Side-chain variants of an antibody Fv against a Curtobacterium tetratricopeptide repeat protein

Target, a tetratricopeptide repeat protein from Curtobacterium: MSEYDVLVAECVGTALEAVMRQHRGKALLANGETERAVEDFQRAVELRRTADPVLLASAEQGLAVARARVDRGSSQPKWRATGW

Starting Fv, heavy chain (HC) and light chain (LC) variable domains: VH: QVQLVQSGAEVKKPGSSVKVSCKASGGNSRIYGLHWVRQAPGQGLEWMGIIISTRDTAYYNQRFKGRVTITADESTSTAYMELSSLRSEDTAVYYCARPDPEFDNFDSLAVWGQGTLVTVSS VL: DIVMTQTPLSLSVTPGQPASISCRSSQSLVELDGDTLLHWYLQKPGQSPQLLIYEVSNRASGVPDRFSGSGSGTDFTLKISRVEAEDVGVYYCMQSIQSPHTFGQGTKLEIK

Co-folded model of the target and the binder:
């Protein structure tokens, strides 16, 4: 169980939930757990509906990226390639 | 790698409108969240707004107060910025820019277009 | 609007020497979870801006390791350990925590 799993659980229903879901979503994408990332970004988008537009936009970009990676199937390796 | 290619320079009269295009090509050509930033001659950078193409929703710097319209068409991988009621102080280079979430985070502007000079003169 | 203040506004450096650019924000750029949404760009003469550093200290793809970023809260620094001729241009910091996104005024770096 990651440090973020505990933090998100503790923050459910509080003003901090959107922030913690954004954080975990980014970490899940980096680790290739794309389906879980979709769930976190989707919740962050819902919670940020009336928040600052740029924070909502960040969550929406995360959601769009996560969904596109799910549509491509399995997670891609996390590394920067000079070519592949 | 993804590239953002903008439409060519324009010369406009005060009171008219300009529409600049920005086409994503190569690599991951999805629009995602795409920003517009301008730079008046000899000046710094000024953020104009963002389009979230998956929601077809744009957010604007209130400084432009309804004069700017940002749109996107994912089917052609092209975003547009239209600025109306042009004034001489709108003379600037207009850039489109977006994140590169494959290599960078979602909150920075990793990929920039070449810029479009818009000159407003009577 | 968050005001981003850069110092110095102009910097003249002998090749091979270090350079340091400061950026200060009018309010904290830290999200509650520790992410700090402060980024650095370089605009070389006649070119579009290019991303150098994102989230304070992460170098963008292809950026040499002589560029480094640090700072927290409201005070941030970009350092170049050994300035080279291709480093000439205008450096901008930017915050992305609040609409509108805002940039510093820019720091012009020249070779002496």
């Amino acid at each position: 169980m990651s440090e973020y799993d505990v933090l998100v659980a503790e923050c459910v229903g509080t003003a901090l939930e959107a922030v913690m879901r954004q954080h975990r979503g980014k970490a899940l994408l980096a680790n290739g757990e794309t389906e879980r990332a979709v769930e976190d970004f989707q919740r962050a988008v819902e919670l940020r509906r009336t928040a600052d537009p740029v924070l909502l936009a960040s969550a929406e970009q995360g959601l769009a990226v996560a969904r596109a990676r799910v549509d491509r199937g399995s997670s891609q390796p996390k590394w920067r390639a000079t070519g592949w | 790698q993804v590239q953002l290619v903008q439409s060519g320079a324009e010369v406009k009269k005060p009171g008219s409108s300009v529409k600049v295009s920005c086409k994503a090509s190569g690599g991951n050509s999805r629009i995602y969240g795409l920003h517009w930033v301008r730079q008046a001659p000899g000046q710094g950078l000024e953020w104009m707004g963002i389009i979230i193409s998956t929601r077809d929703t744009a957010y604007y710097n209130q400084r432009f107060k309804g004069r700017v319209t940002i749109t996107a068409d994912e089917s052609t991988s092209t975003a547009y910025m239209e600025l109306s009621s042009l004034r001489s102080e709108d003379t600037a280079v207009y850039y489109c820019a977006r994140p590169d979430p494959e290599f960078d985070n979602f909150d920075s502007l990793a990929v920039w277009g070449q810029g479009t000079l818009v000159t407003v003169s009577s | 609007d968050i005001v981003m203040t850069q110092t110095p506004l102009s910097l003249s450096v002998t090749p091979g020497q270090p350079a340091s650019i400061s950026c200060r924000s009018s309010q904290s750029l830290v999200e509650l979870d520790g992410d700090t949404l402060l980024h650095w760009y370089l605009q070389k003469p006649g070119q579009s801006p290019q991303l150098l550093i994102y989230e304070v200290s992460n170098r963008a793809s292809g950026v040499p390791d002589r560029f480094s970023g640090s700072g927290s809260g409201t005070d941030f620094t970009l350092k170049i350990s050994r300035v080279e001729a291709e480093d000439v241009g205008v450096y901008y910091c930017m915050q992305s925590i609040q609409s509108p996104h805002t940039f510093g005024q820019g720091t012009k770096l020249e070779i002496k």

The site was largely helical, with nonpolar patches set among charged residues. HC Phe106 lay against target Lys26, Leu29, Phe41, Gln61, Gly62 and Val65. Three acidic binder residues formed salt bridges with target Lys26, while HC Arg55 paired with target Glu60 and LC Glu31 with target Arg48.

Residues are numbered sequentially along each chain, and binder positions are labelled HC or LC. All structures and effects on binding were computed from a model's assessment of the interface, and none was measured. Each trial was compared with the reference, the best design up to that point, beginning with the starting Fv.

1. Aspartate in place of LC Ser99 made predicted binding much weaker. This CDR-L3 serine had formed a backbone hydrogen bond to target Asp52, and the variant could not be placed reliably on the target. Repulsion between the two carboxylates may have contributed, although the position might simply have needed a small, neutral residue.

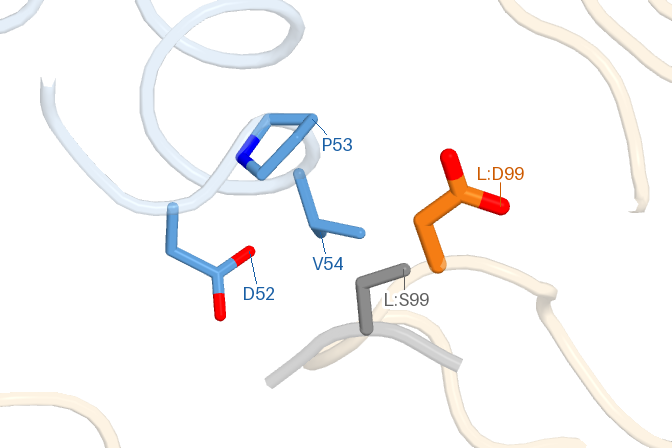
Aspartate in place of LC Ser99 near target Asp52, Pro53 and Val54, with the old side chain gray, the new one orange and target residues blue. In every panel, a dashed line is a polar contact in that particular model; some don't hold up in repeat predictions, and the text doesn't count them.

2. Lysine in place of LC Ser99 scored far below the reference. A positive charge might have complemented target Asp52, yet no dependable binding mode emerged. Since both charges fared badly, size or the cost of burying a charge was a likelier explanation than repulsion alone.

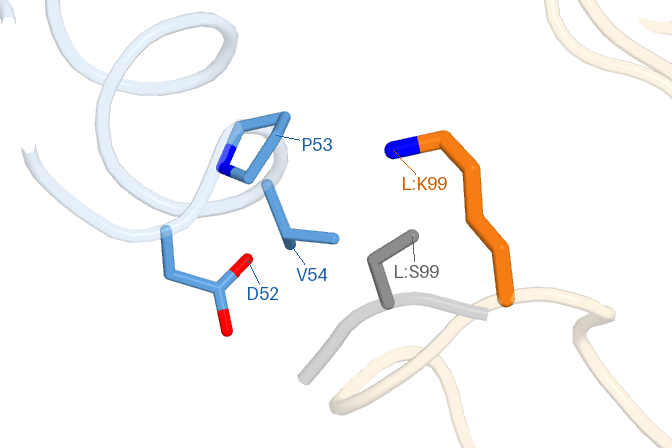
Lysine in place of LC Ser99, beside target Asp52, Pro53 and Val54.

3. With tyrosine in place of HC Asp107 and asparagine in place of LC Asp35, computed binding went down sharply. Both aspartates, in CDR-H3 and CDR-L1, had formed salt bridges with target Lys26, and they had hydrogen-bonded to target Ser58 and His23, respectively. Removing two charges around one lysine plausibly caused the loss, but the new pose was uncertain and neither mutation was tested alone.

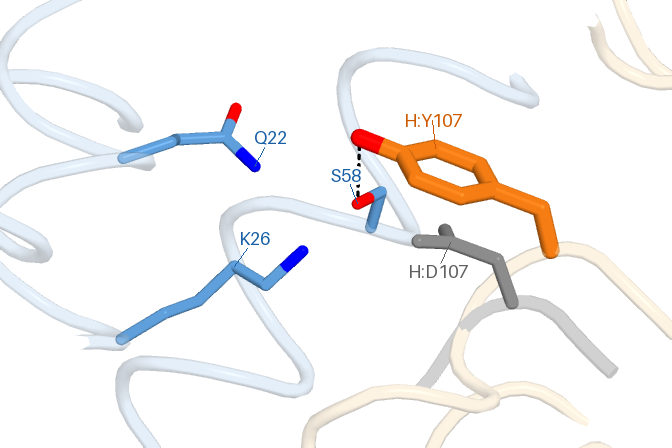
Tyrosine in place of HC Asp107, with target Gln22, Lys26 and Ser58.

4. Tryptophan in place of HC Phe103 left predicted binding about the same. Neither ring at this CDR-H3 position held a consistent contact with the target. Elsewhere, HC Thr54 gained a hydrogen bond to target Glu60 and HC Phe106 lost its backbone bond to target Gln61, among other shifts that brought no net benefit. The reference was kept.

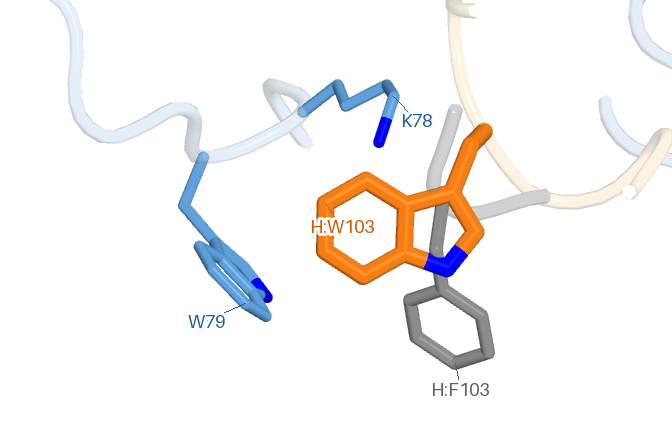
Tryptophan in place of HC Phe103, with the old binder superimposed on the new pose and target Lys78 and Trp79 drawn.

5. Histidine in place of LC Asp33 scored roughly level with the reference and was not retained. Both side chains rested against target Met20 from CDR-L1. The aspartate had made no salt bridge, which may explain why its charge was dispensable.

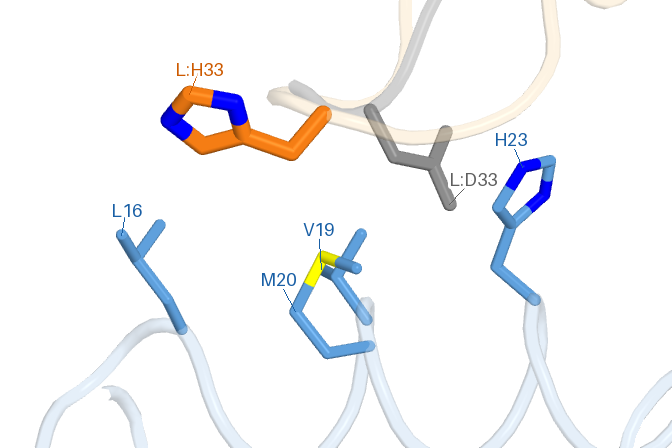
Histidine in place of LC Asp33, near target Leu16, Val19, Met20 and His23.

6. Aspartate in place of both HC Tyr59 and LC Ser96 was computed to be highly unfavorable. The CDR-H2 tyrosine had packed against target Pro53, and the CDR-L3 serine had only grazed target Val54. The variant had no trustworthy pose. Carboxylates probably suited this nonpolar patch poorly, though the loss could not be assigned to either mutation.

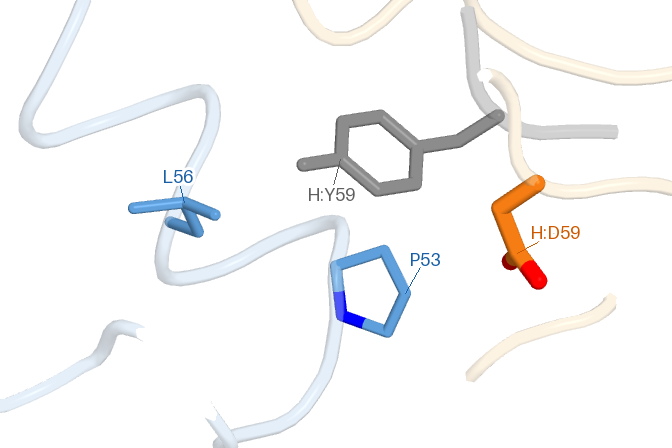
Aspartate in place of HC Tyr59, with target Pro53 and Leu56.

7. With tyrosine in place of HC Phe103, computed binding was essentially unchanged, and the reference stood. Like phenylalanine and tryptophan, tyrosine found no lasting partner on the target, suggesting that the choice among these rings mattered little.

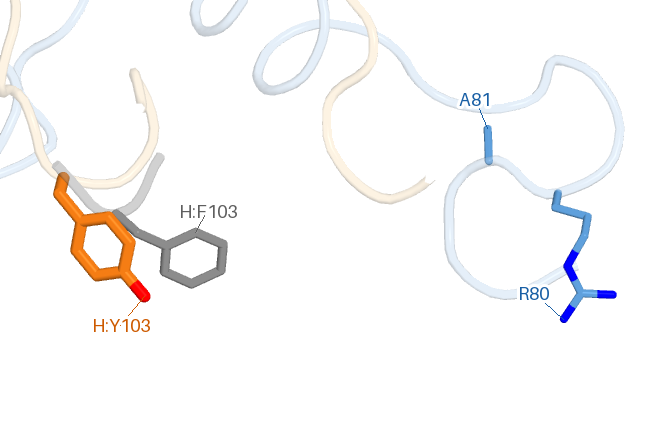
Tyrosine in place of HC Phe103, with target Arg80 and Ala81.

8. Phenylalanine in place of HC Ile52 greatly weakened predicted binding. The CDR-H2 isoleucine had fitted against target Ala57 and Glu60, whereas the variant found no well-defined position. Both side chains were hydrophobic, so shape was the likely problem: a rigid ring may have been too large for the space beside the helix.

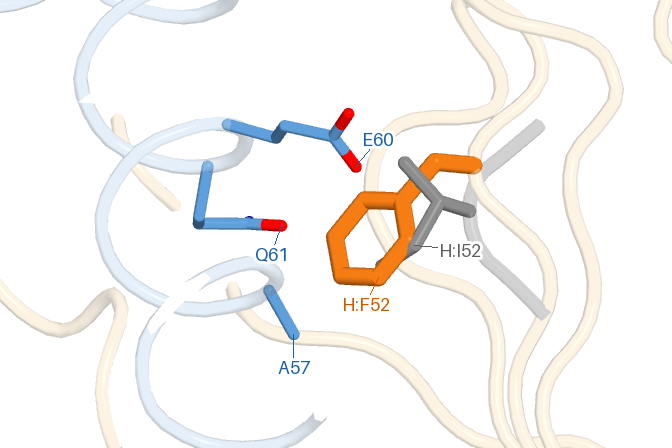
Phenylalanine in place of HC Ile52, beside target Ala57, Glu60 and Gln61.

9. Serine in place of HC Phe106, together with tryptophan in place of LC Ile97, scored far below the reference. The CDR-H3 phenylalanine had spanned target helices around Lys26, Phe41 and Val65, while the CDR-L3 isoleucine had lightly brushed target Val54 and Leu55. Serine could have left a cavity and tryptophan could have caused crowding, but the pose was unreliable and the two effects were inseparable.

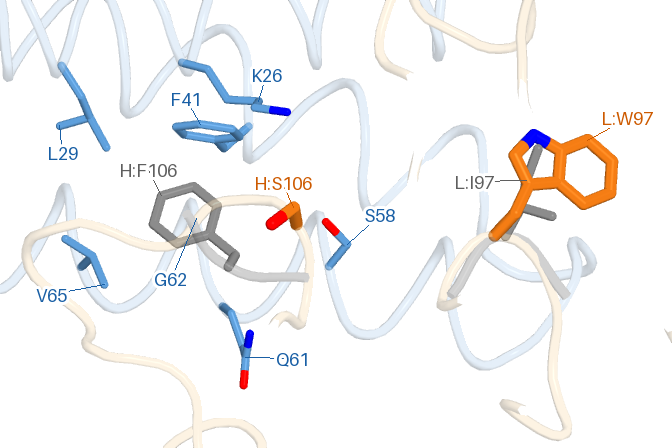
Serine in place of HC Phe106 and tryptophan in place of LC Ile97, overlaid on the reference pose with target residues including Lys26, Phe41, Gln61 and Val65.

10. Methionine in place of HC Pro101 and phenylalanine in place of LC Ser99 sent computed binding steeply down. The CDR-H3 proline had touched target Val65 and the serine backbone had bonded to target Asp52; the new contacts could not be established. The result was consistent with a need for a small residue at LC position 99, although losing proline might also have loosened CDR-H3.

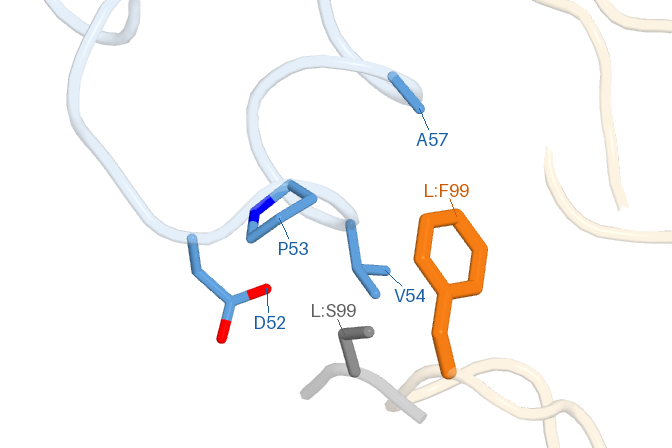
Phenylalanine in place of LC Ser99, near target Asp52, Pro53, Val54 and Ala57.

11. Threonine in place of HC Gly33 made predicted binding stronger. The CDR-H1 glycine had offered only a backbone hydrogen bond to target Gln61. Threonine hydrogen-bonded to that glutamine and also packed against target Ala57, so its hydroxyl and methyl groups apparently suited this mixed surface. Elsewhere, LC Ser99 added a hydrogen bond to target Asp52, and HC Phe106 lost its backbone bond to target Gln61. This variant became the reference.

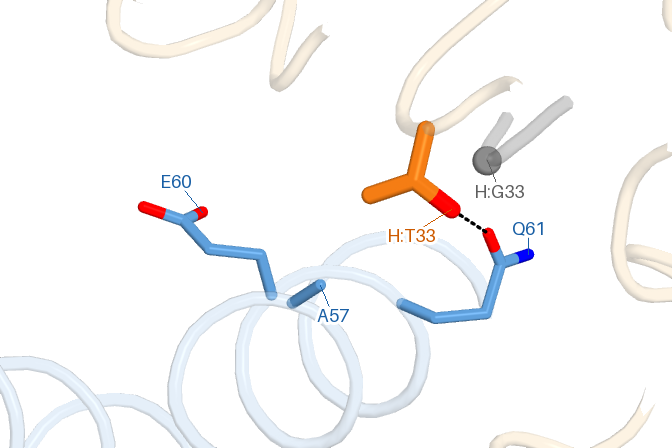
Threonine in place of HC Gly33, with target Ala57, Glu60 and Gln61.

12. Serine in place of HC Phe103, together with leucine in place of LC Ile97, scored far above the reference, and both were carried forward. Before and after, the HC position only skimmed target Val65 and Arg69, and the LC position target Asp52, Val54 and Leu55, so these contacts did not explain the gain. The effect may have been indirect: HC Thr33 gained a backbone hydrogen bond to target Gln61, LC Glu31 met target Leu55, and HC Arg55 no longer lay near the like charge of target Arg49. Neither mutation could be credited alone.

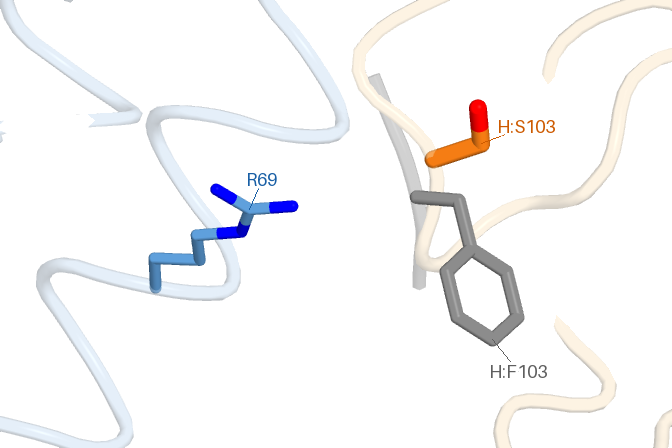
Serine in place of HC Phe103, beside target Arg69.

13. Asparagine in place of both HC Pro99 and HC Phe106 was computed to be strongly unfavorable. Both CDR-H3 residues had pressed against target Gln61, with the ring also covering target Phe41 and its surroundings. No convincing complex was predicted. As in trial 9, a smaller polar residue probably could not replace the ring's packing, though a second mutation again clouded the inference.

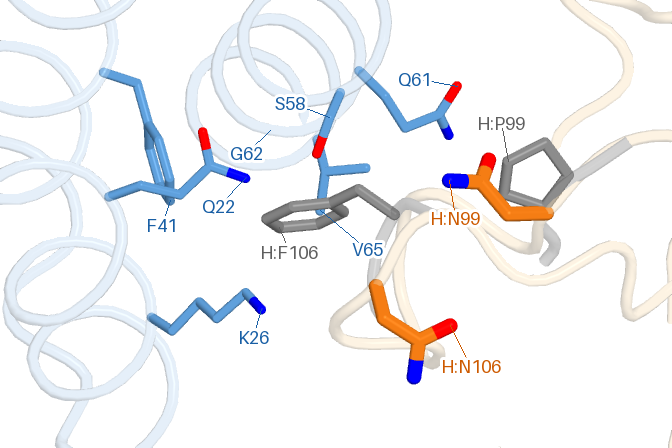
Asparagine in place of HC Pro99 and HC Phe106, overlaid on the reference pose with target residues including Lys26, Phe41, Gln61 and Val65.

14. With aspartate in place of HC Glu102 and leucine in place of HC Asp107, predicted binding was much weaker. The CDR-H3 glutamate had made a salt bridge to target Arg72 and a backbone hydrogen bond to target Arg69; the shorter aspartate formed a salt bridge with the latter instead. Leucine exchanged the hydrogen bond to target Ser58 for packing against that serine and target Val54. HC Thr54 also lost its hydrogen bond to target Glu60. The new contacts seemed poor substitutes, although each mutation's share was unknown.

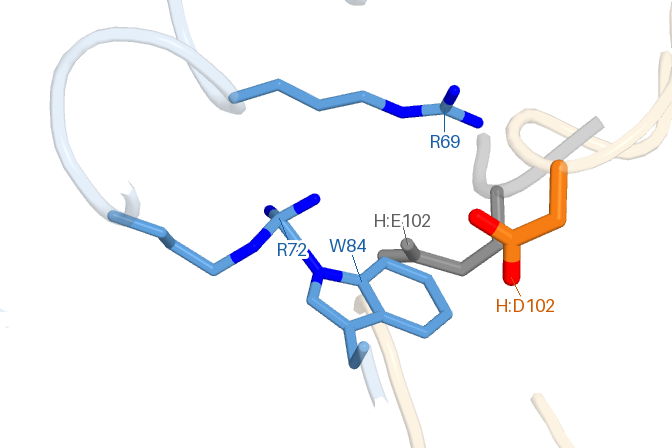
Aspartate in place of HC Glu102, with target Arg69, Arg72 and Trp84.

15. With leucine in place of HC Asp104, computed binding went up, and the mutation was kept. The CDR-H3 aspartate had made only glancing contact with target Lys26, Leu29, Ala30 and Arg69, whereas leucine settled against target Leu29. This hydrophobic contact apparently outweighed the return of HC Arg55 to the vicinity of target Arg49.

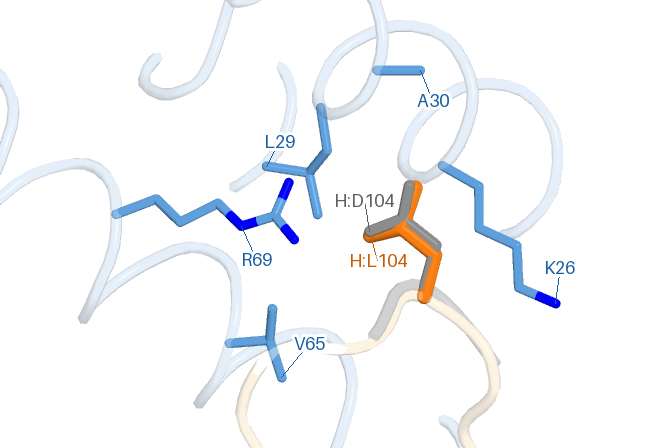
Leucine in place of HC Asp104, near target Lys26, Leu29, Ala30, Val65 and Arg69.

The best design combined HC Thr33, HC Ser103, HC Leu104 and LC Leu97, and its predicted binding was far stronger than that of the starting Fv.

Final design: VH: QVQLVQSGAEVKKPGSSVKVSCKASGGNSRIYTLHWVRQAPGQGLEWMGIIISTRDTAYYNQRFKGRVTITADESTSTAYMELSSLRSEDTAVYYCARPDPESLNFDSLAVWGQGTLVTVSS VL: DIVMTQTPLSLSVTPGQPASISCRSSQSLVELDGDTLLHWYLQKPGQSPQLLIYEVSNRASGVPDRFSGSGSGTDFTLKISRVEAEDVGVYYCMQSLQSPHTFGQGTKLEIK

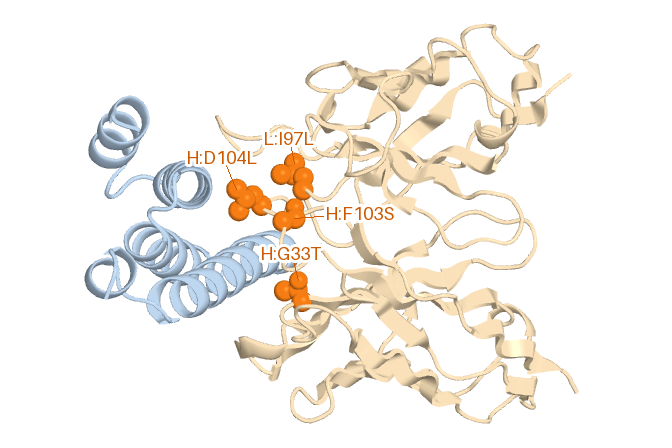
The whole final complex, with the target pale blue, the binder pale orange and the side chains that differ from the start as orange spheres.

Overall, the predictions favored an aromatic ring at HC 106 among the target helices, a leucine at HC 104 against target Leu29, and a threonine at HC 33 serving both target Ala57 and Gln61. The favored interface also kept HC Ile52 and HC Tyr59 for packing, and a small, neutral serine at LC 99 beside target Asp52. Acidic residues supplied much of the polar pairing: LC Asp35 and LC Glu55 with target Lys26, HC Glu102 with target Arg72, and HC Asp107 with target Ser58. Serine at HC 103 and leucine at LC 97 were favored as a pair.

The predictions argued most directly against a charge at LC 99 or a bulky ring at HC 52. Paired mutations also cautioned against small polar residues at HC 106, uncharged replacements for HC Asp107, and new carboxylates facing target Pro53 and Val54.